Biochemist: The target is a PAS domain-containing protein, with this sequence: MEEVCEQLKPILEESEQAIYVYLDDDHKICNKKFASLLGYSSAMEWSEIQESLLDTCVEDDGSRETLVSAYQNAVESFTGSCIDVTWKKKNGNNVKTKLILVPYIYNNHLFALHFVSKD

The starting nanobody, numbered sequentially along its chain, is: QVKLQESGGGLVQPGESLTLSCAVSVRYFSAYDLGWYRQAPGKQREMVASITVFGYKKYLDSVKGRFTVSRDNTKNTVKLQMNSLKPEDTAIYYCNADTYRRGELYDYWGQGTQVTVSS

Structure prediction before any mutation:
Amino acid sequence: MEEVCEQLKPILEESEQAIYVYLDDDHKICNKKFASLLGYSSAMEWSEIQESLLDTCVEDDGSRETLVSAYQNAVESFTGSCIDVTWKKKNGNNVKTKLILVPYIYNNHLFALHFVSKD
Amino acid sequence: QVKLQESGGGLVQPGESLTLSCAVSVRYFSAYDLGWYRQAPGKQREMVASITVFGYKKYLDSVKGRFTVSRDNTKNTVKLQMNSLKPEDTAIYYCNADTYRRGELYDYWGQGTQVTVSS
């Protein structure tokens, strides 16, 4: 994951959008804007959450199913998608977003880049 | 050409530990729910542990606290740490990977690895 972080550092640090990269719950990173969007104090605090992303950060079952389906379609067809996701913030409030999911390959591993915007 | 290969089985004494590993040869490992099942002679196959795409874990009641499932999407592996083994844990252990794509279930199984706990 460190290699992916180094490769994507310019995008993560300089983008005005909230961005996260997910491979599994133990291998994920985000920029400060995404961490702040969900009410975390830092990108590292979010990245170090060991509990399920779906249970911890996603508000409802509809959003969970949509994320799983979009991720599966991206890895099968290597195509991006635009979906609606309602997130659960650290304080328990929610935030509705539009999410652009883009498949990304580095060192023969498939990651998903997520560009997140408030509705 | 999906291939699941289990390893790490063997003969052990009660109270000992084993780590099972499953190498999953799929192009899109990150998109699969993974599981471990077991079948003793003359008995029905039962789910032992499962882990979803986003890391949510479930366990058979009789193994909770003794067994831990994990996934590493950088290595395309799912593992089962089995601690405090008992004679009743003796079985063939099977690795499973499944995914949904556009409403269709793709469901794959390994050939199994024998775990024997002496009585």

Structural biologist: All structures and binding changes here are computed predictions, not laboratory measurements.

Biochemist: Briefly, what do the nanobody edits D33N, F54Y and R102N do to binding?

Structural biologist: They improve predicted binding, and all three carry forward. The starting design has no reliable placement on the target. Now the binder's Y54, in CDR2, nestles among target Y20, Y22, L53, L54, L67, V68, Y71 and H114, hydrogen bonding to Y20 and H114 and making a backbone hydrogen bond with Y22. In CDR1, N33 grazes target Q72, while N102 in CDR3 makes a backbone hydrogen bond with target E76. This variant alone cannot apportion the credit.

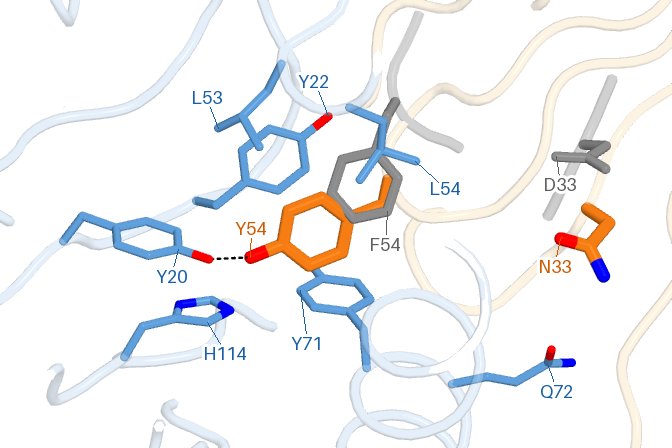
F54Y and D33N near target Y20, Y22, Q72 and H114, with old side chains gray, new ones orange and target residues blue. Throughout, dashed lines are the polar contacts of just the one model drawn; the description keeps to bonds found in a majority of the models.

Biochemist: Which direction does affinity move with Y54F?

Structural biologist: Sharply downward, in the prediction. With only the hydroxyl removed, the nanobody no longer docks convincingly. I infer that the ring suits this largely hydrophobic pocket but needs the hydrogen bonding of its hydroxyl to anchor it.

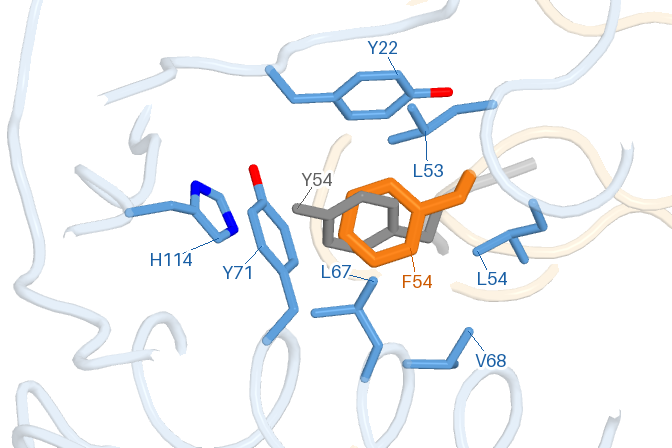
Y54F among target Y22, L54, V68, Y71 and H114.

Biochemist: Is binding preserved, improved or reduced following Y28T and Y100W?

Structural biologist: Predicted binding is roughly preserved, and neither edit is kept. In CDR1, Y28 rests against target L110, whereas T28 only brushes target V75. In CDR3, both Y100 and W100 merely skim the target near E76. The binder's Y54 also loses its packing with target L53. These contacts may be dispensable, or the edits may offset each other.

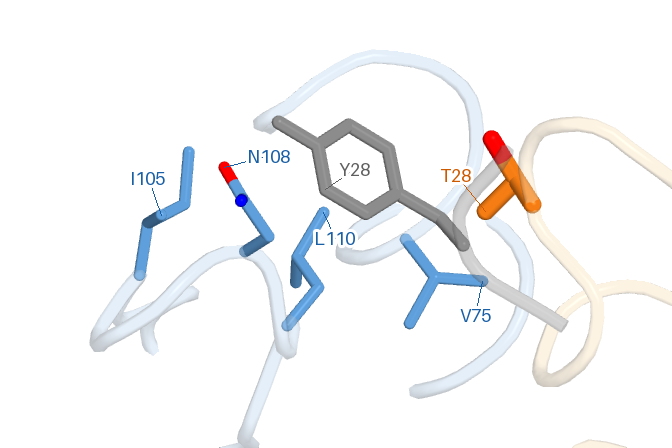
Y28T near target V75, I105, N108 and L110.

Biochemist: Briefly, G55R and binding?

Structural biologist: It impairs predicted binding, so glycine stays. G55, in CDR2, makes a backbone hydrogen bond with target S52. Arginine instead lies against target D24 and D25, forming a salt bridge with D24, and CDR3 gains backbone hydrogen bonds with target Q72 and S77. However, the binder's Y54 loses its packing against target H114. Disturbing that neighbor may cost more than the salt bridge returns.

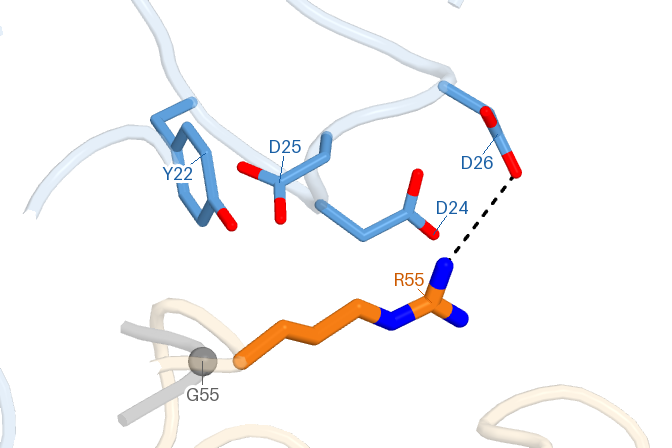
G55R beside target Y22, D24, D25 and D26.

Biochemist: Which way does affinity move with S30A and R101K?

Structural biologist: Downward, as modelled, and both are dropped. S30 in CDR1 hydrogen bonds to the backbone of target L110, which alanine's side chain cannot do. R101 in CDR3 has packing and a backbone hydrogen bond with target E76, while lysine hardly reaches it. Either loss could be responsible, and a new backbone hydrogen bond between binder N73 and target H109 evidently does not compensate.

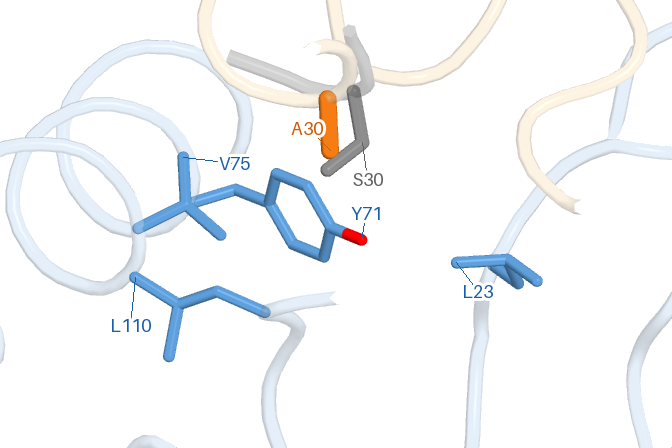
S30A near target L23, Y71, V75 and L110.

Biochemist: Is binding preserved, improved or reduced following Y100T?

Structural biologist: Improved, by prediction, making this the best design so far. Tyrosine only skims target Q72 and E76, and threonine only skims E76, so local contacts do not explain it. The benefit may be indirect, since the binder's Y28 gains packing against target I105 and N108.

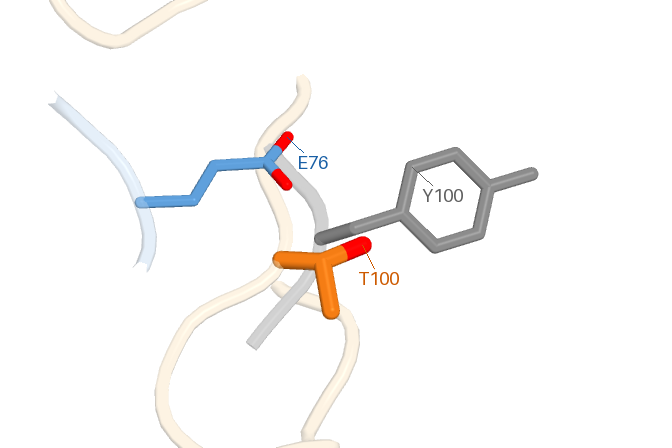
Y100T near target E76, with the old binder laid onto the new pose.

Biochemist: In short, what does Y54H do to binding?

Structural biologist: It greatly impairs predicted binding. Histidine still sits against target Y22, L54, V68 and Y71, but the hydrogen bonds with Y20, Y22 and H114 disappear, as does packing with L67 and H114, and the nanobody shifts. The smaller ring probably cannot reach tyrosine's polar partners.

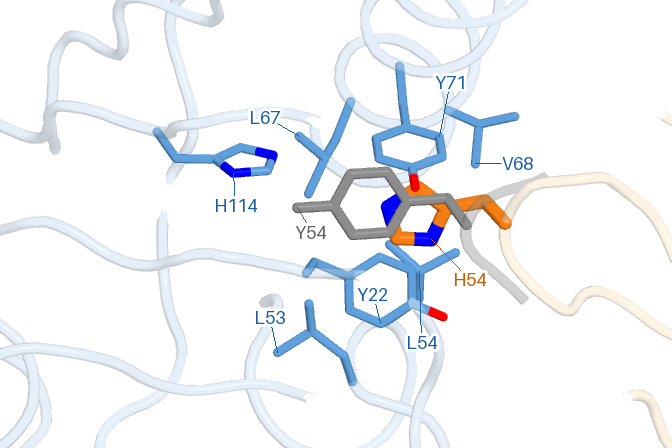
Y54H among target Y22, L54, L67, Y71 and H114.

Biochemist: Where does affinity go with Y54K and G55R together?

Structural biologist: Far downward, in the prediction. The binder gives up its pocket tyrosine and a glycine lightly touching target Y22, D25, S52 and L54, and no dependable complex emerges. The pair does not show how much each edit contributes.

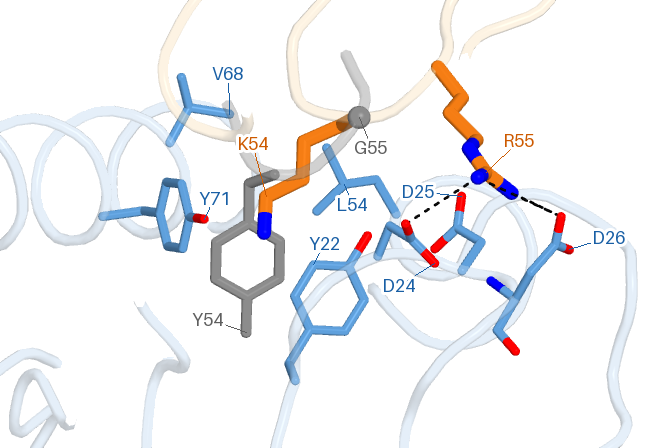
Y54K and G55R near target Y22, D24, D25, V68 and Y71.

Biochemist: Is binding preserved, improved or reduced following Y54K alone?

Structural biologist: Greatly reduced, as computed, so tyrosine stays. Lysine is enough to leave the nanobody without a credible placement. A flexible, charged chain presumably makes a poor substitute for a ring among target L54, L67, V68 and Y71.

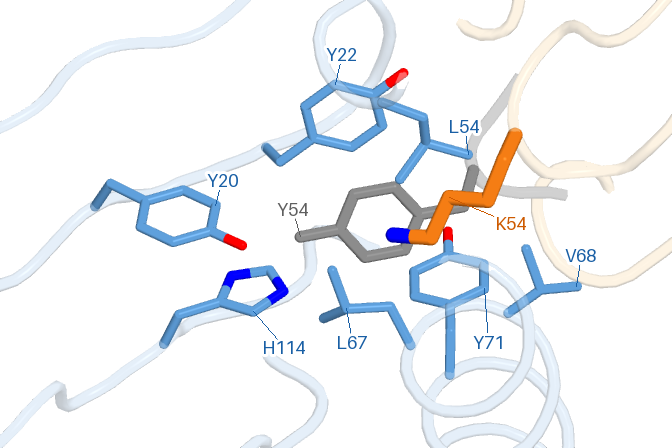
Y54K among target Y20, Y22, L67, Y71 and H114.

Biochemist: Briefly, T52D and binding?

Structural biologist: It improves predicted binding and is kept. In CDR2, T52 grazes target V68, whereas aspartate packs against it, and the nanobody repositions. Binder Y28 trades target I105 and N108 for V75. Binder A31 gains a backbone hydrogen bond with target Q72 and packing with E76, while binder S30 loses its bond to target L110. The aspartate has no evident charged partner, so the gain may come from the new seating.

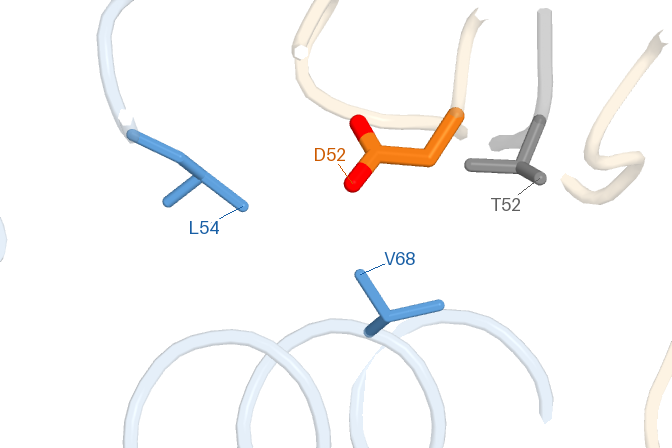
T52D beside target L54 and V68.

Biochemist: Which direction does affinity move with Y54Q and N102A?

Structural biologist: Steeply downward, by prediction, with no trustworthy docking. Beforehand, binder Y54 fills the pocket and hydrogen bonds to target H114, while binder N102 hydrogen bonds with target N73 and S77. The earlier variants make losing tyrosine the likelier cause, though N102A may contribute.

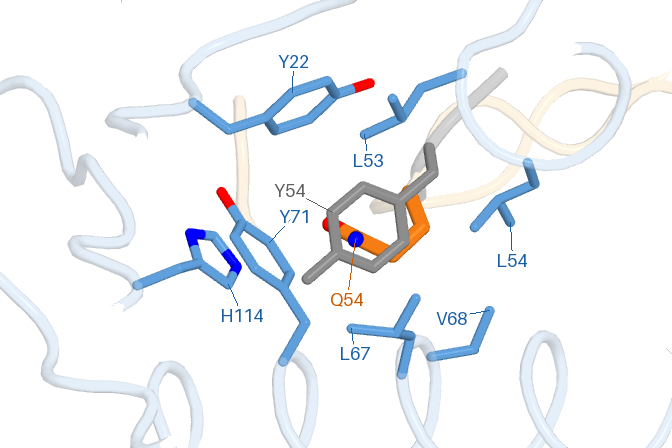
Y54Q among target Y22, L54, V68, Y71 and H114.

Biochemist: Is binding preserved, improved or reduced following Y28K and T99W?

Structural biologist: Predicted binding is greatly reduced, and neither is kept. Binder Y28 lies against target V75 and L110, and T99 in CDR3 against target E76; afterward, the nanobody's position is uncertain. Lysine may suit that hydrophobic patch poorly, or tryptophan may crowd the helix, but the effects cannot be separated.

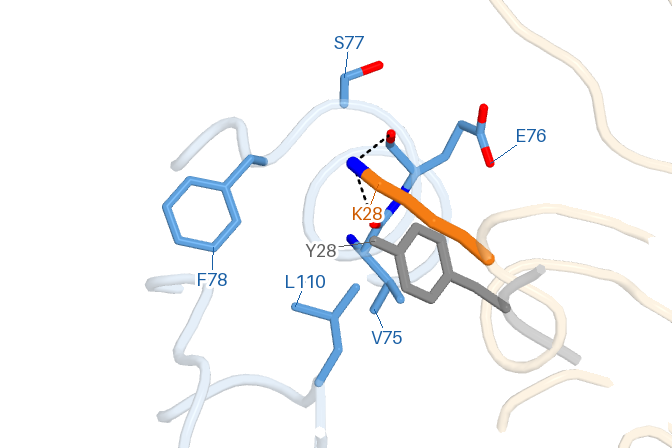
Y28K near target V75, E76, F78 and L110.

Biochemist: In brief, how do T100R and G103D affect binding?

Structural biologist: They improve modelled binding, and both join the best design so far. Binder T100 has packing and hydrogen bonds with target Q72; arginine instead packs against and hydrogen bonds to target S69. Also in CDR3, D103 keeps glycine's backbone hydrogen bond with target N73 and adds one through its side chain. Longer polar side chains plausibly suit this polar helix face, though neither edit can claim the gain alone.

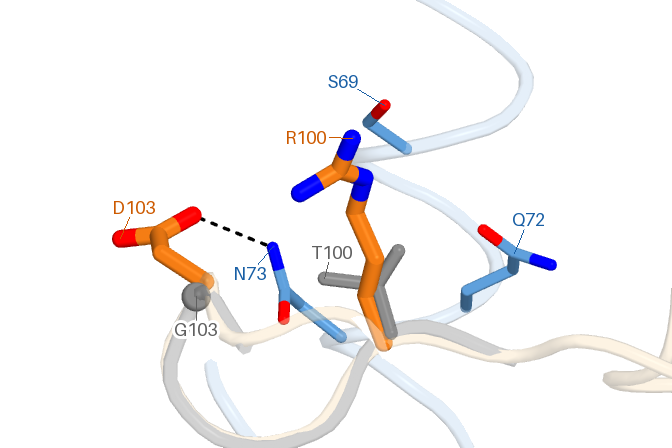
T100R and G103D beside target S69, Q72 and N73.

Biochemist: Which way does affinity go with Y32G and V53R?

Structural biologist: Far downward, as predicted, leaving no convincing complex. Y32 in CDR1 only brushes target Q72 and E76, but V53 in CDR2 fits against target V68, Y71 and Q72. Arginine may be too large and polar there, and glycine might also loosen CDR1.

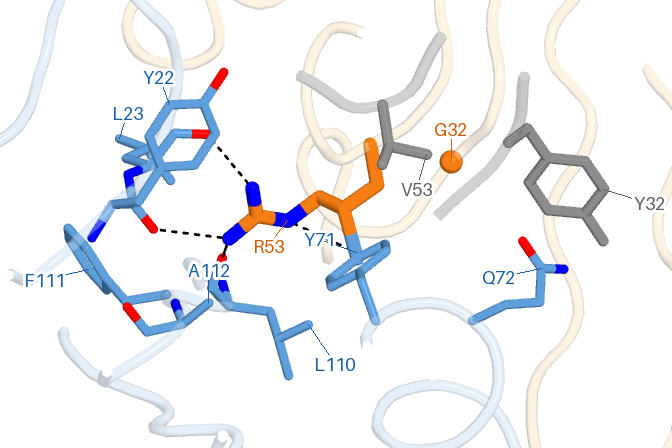
V53R and Y32G near target Y22, L23, Y71, Q72 and L110.

Biochemist: Is binding preserved, improved or reduced following D98R?

Structural biologist: Reduced, in the prediction, so aspartate stays. Both residues make a backbone hydrogen bond from CDR3 to target Q72, so the contacts leave this decline unexplained.

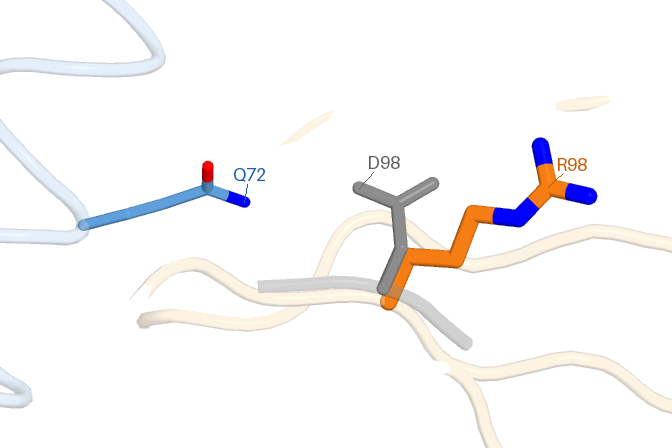
D98R beside target Q72.

Biochemist: Briefly, G55L and binding?

Structural biologist: Essentially no predicted effect, and glycine is retained. Its light contacts with target Y22, D25 and S52 give way to leucine packing against target D26. Binder Y54 switches its backbone hydrogen bond from target Y22 to S52, binder S30 gains packing with target D24, and binder N73 hydrogen bonds to target D26. The changes appear to balance out.

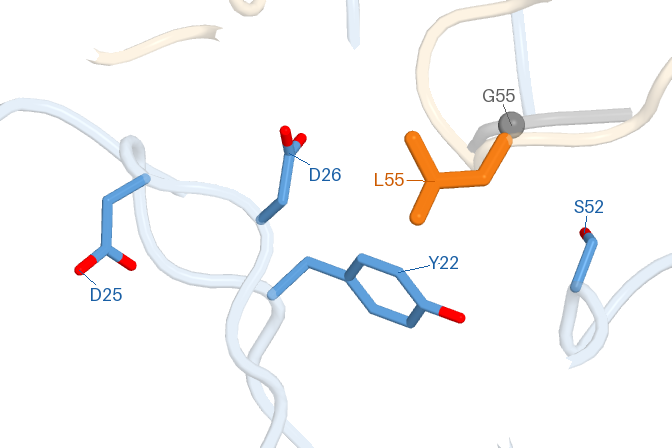
G55L near target Y22, D25, D26 and S52.

Biochemist: Which design is best overall?

Structural biologist: The one carrying D33N, T52D, F54Y, Y100R (by way of threonine), R102N and G103D. It is predicted to bind far better than the start, with a confidently modelled interface: QVKLQESGGGLVQPGESLTLSCAVSVRYFSAYNLGWYRQAPGKQREMVASIDVYGYKKYLDSVKGRFTVSRDNTKNTVKLQMNSLKPEDTAIYYCNADTRRNDELYDYWGQGTQVTVSS

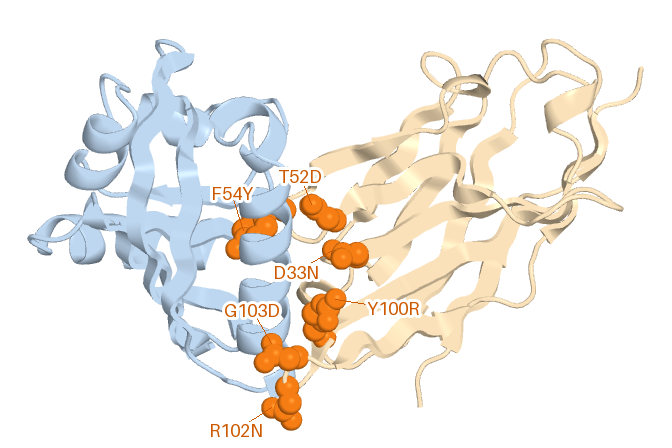
The final complex, with the target pale blue, the binder pale orange and side chains that differ from the start as orange spheres.

Biochemist: What does this target want from a binder?

Structural biologist: Above all, the predictions favor tyrosine at binder position 54, with its ring among target Y22, L54, L67, V68 and Y71 and a hydrogen bond to H114. Around it, binder D52 and V53 cover target V68, and binder Y56 lies against target L54, D55 and R64. In CDR1, Y28 and A31 offer nonpolar surface to target V75.

Along the target helix from S69 to S77, they favor a polar CDR3: R100 hydrogen bonds to target S69, D103 to target N73, and R101 forms a salt bridge with target E76, supported by backbone hydrogen bonds from binder D98 and N102.

They disfavor replacing binder Y54, even with phenylalanine, and putting arginine at 55 or 98. The pairs S30A with R101K, Y28K with T99W, and Y32G with V53R are also predicted to weaken binding, although their individual edits remain untested.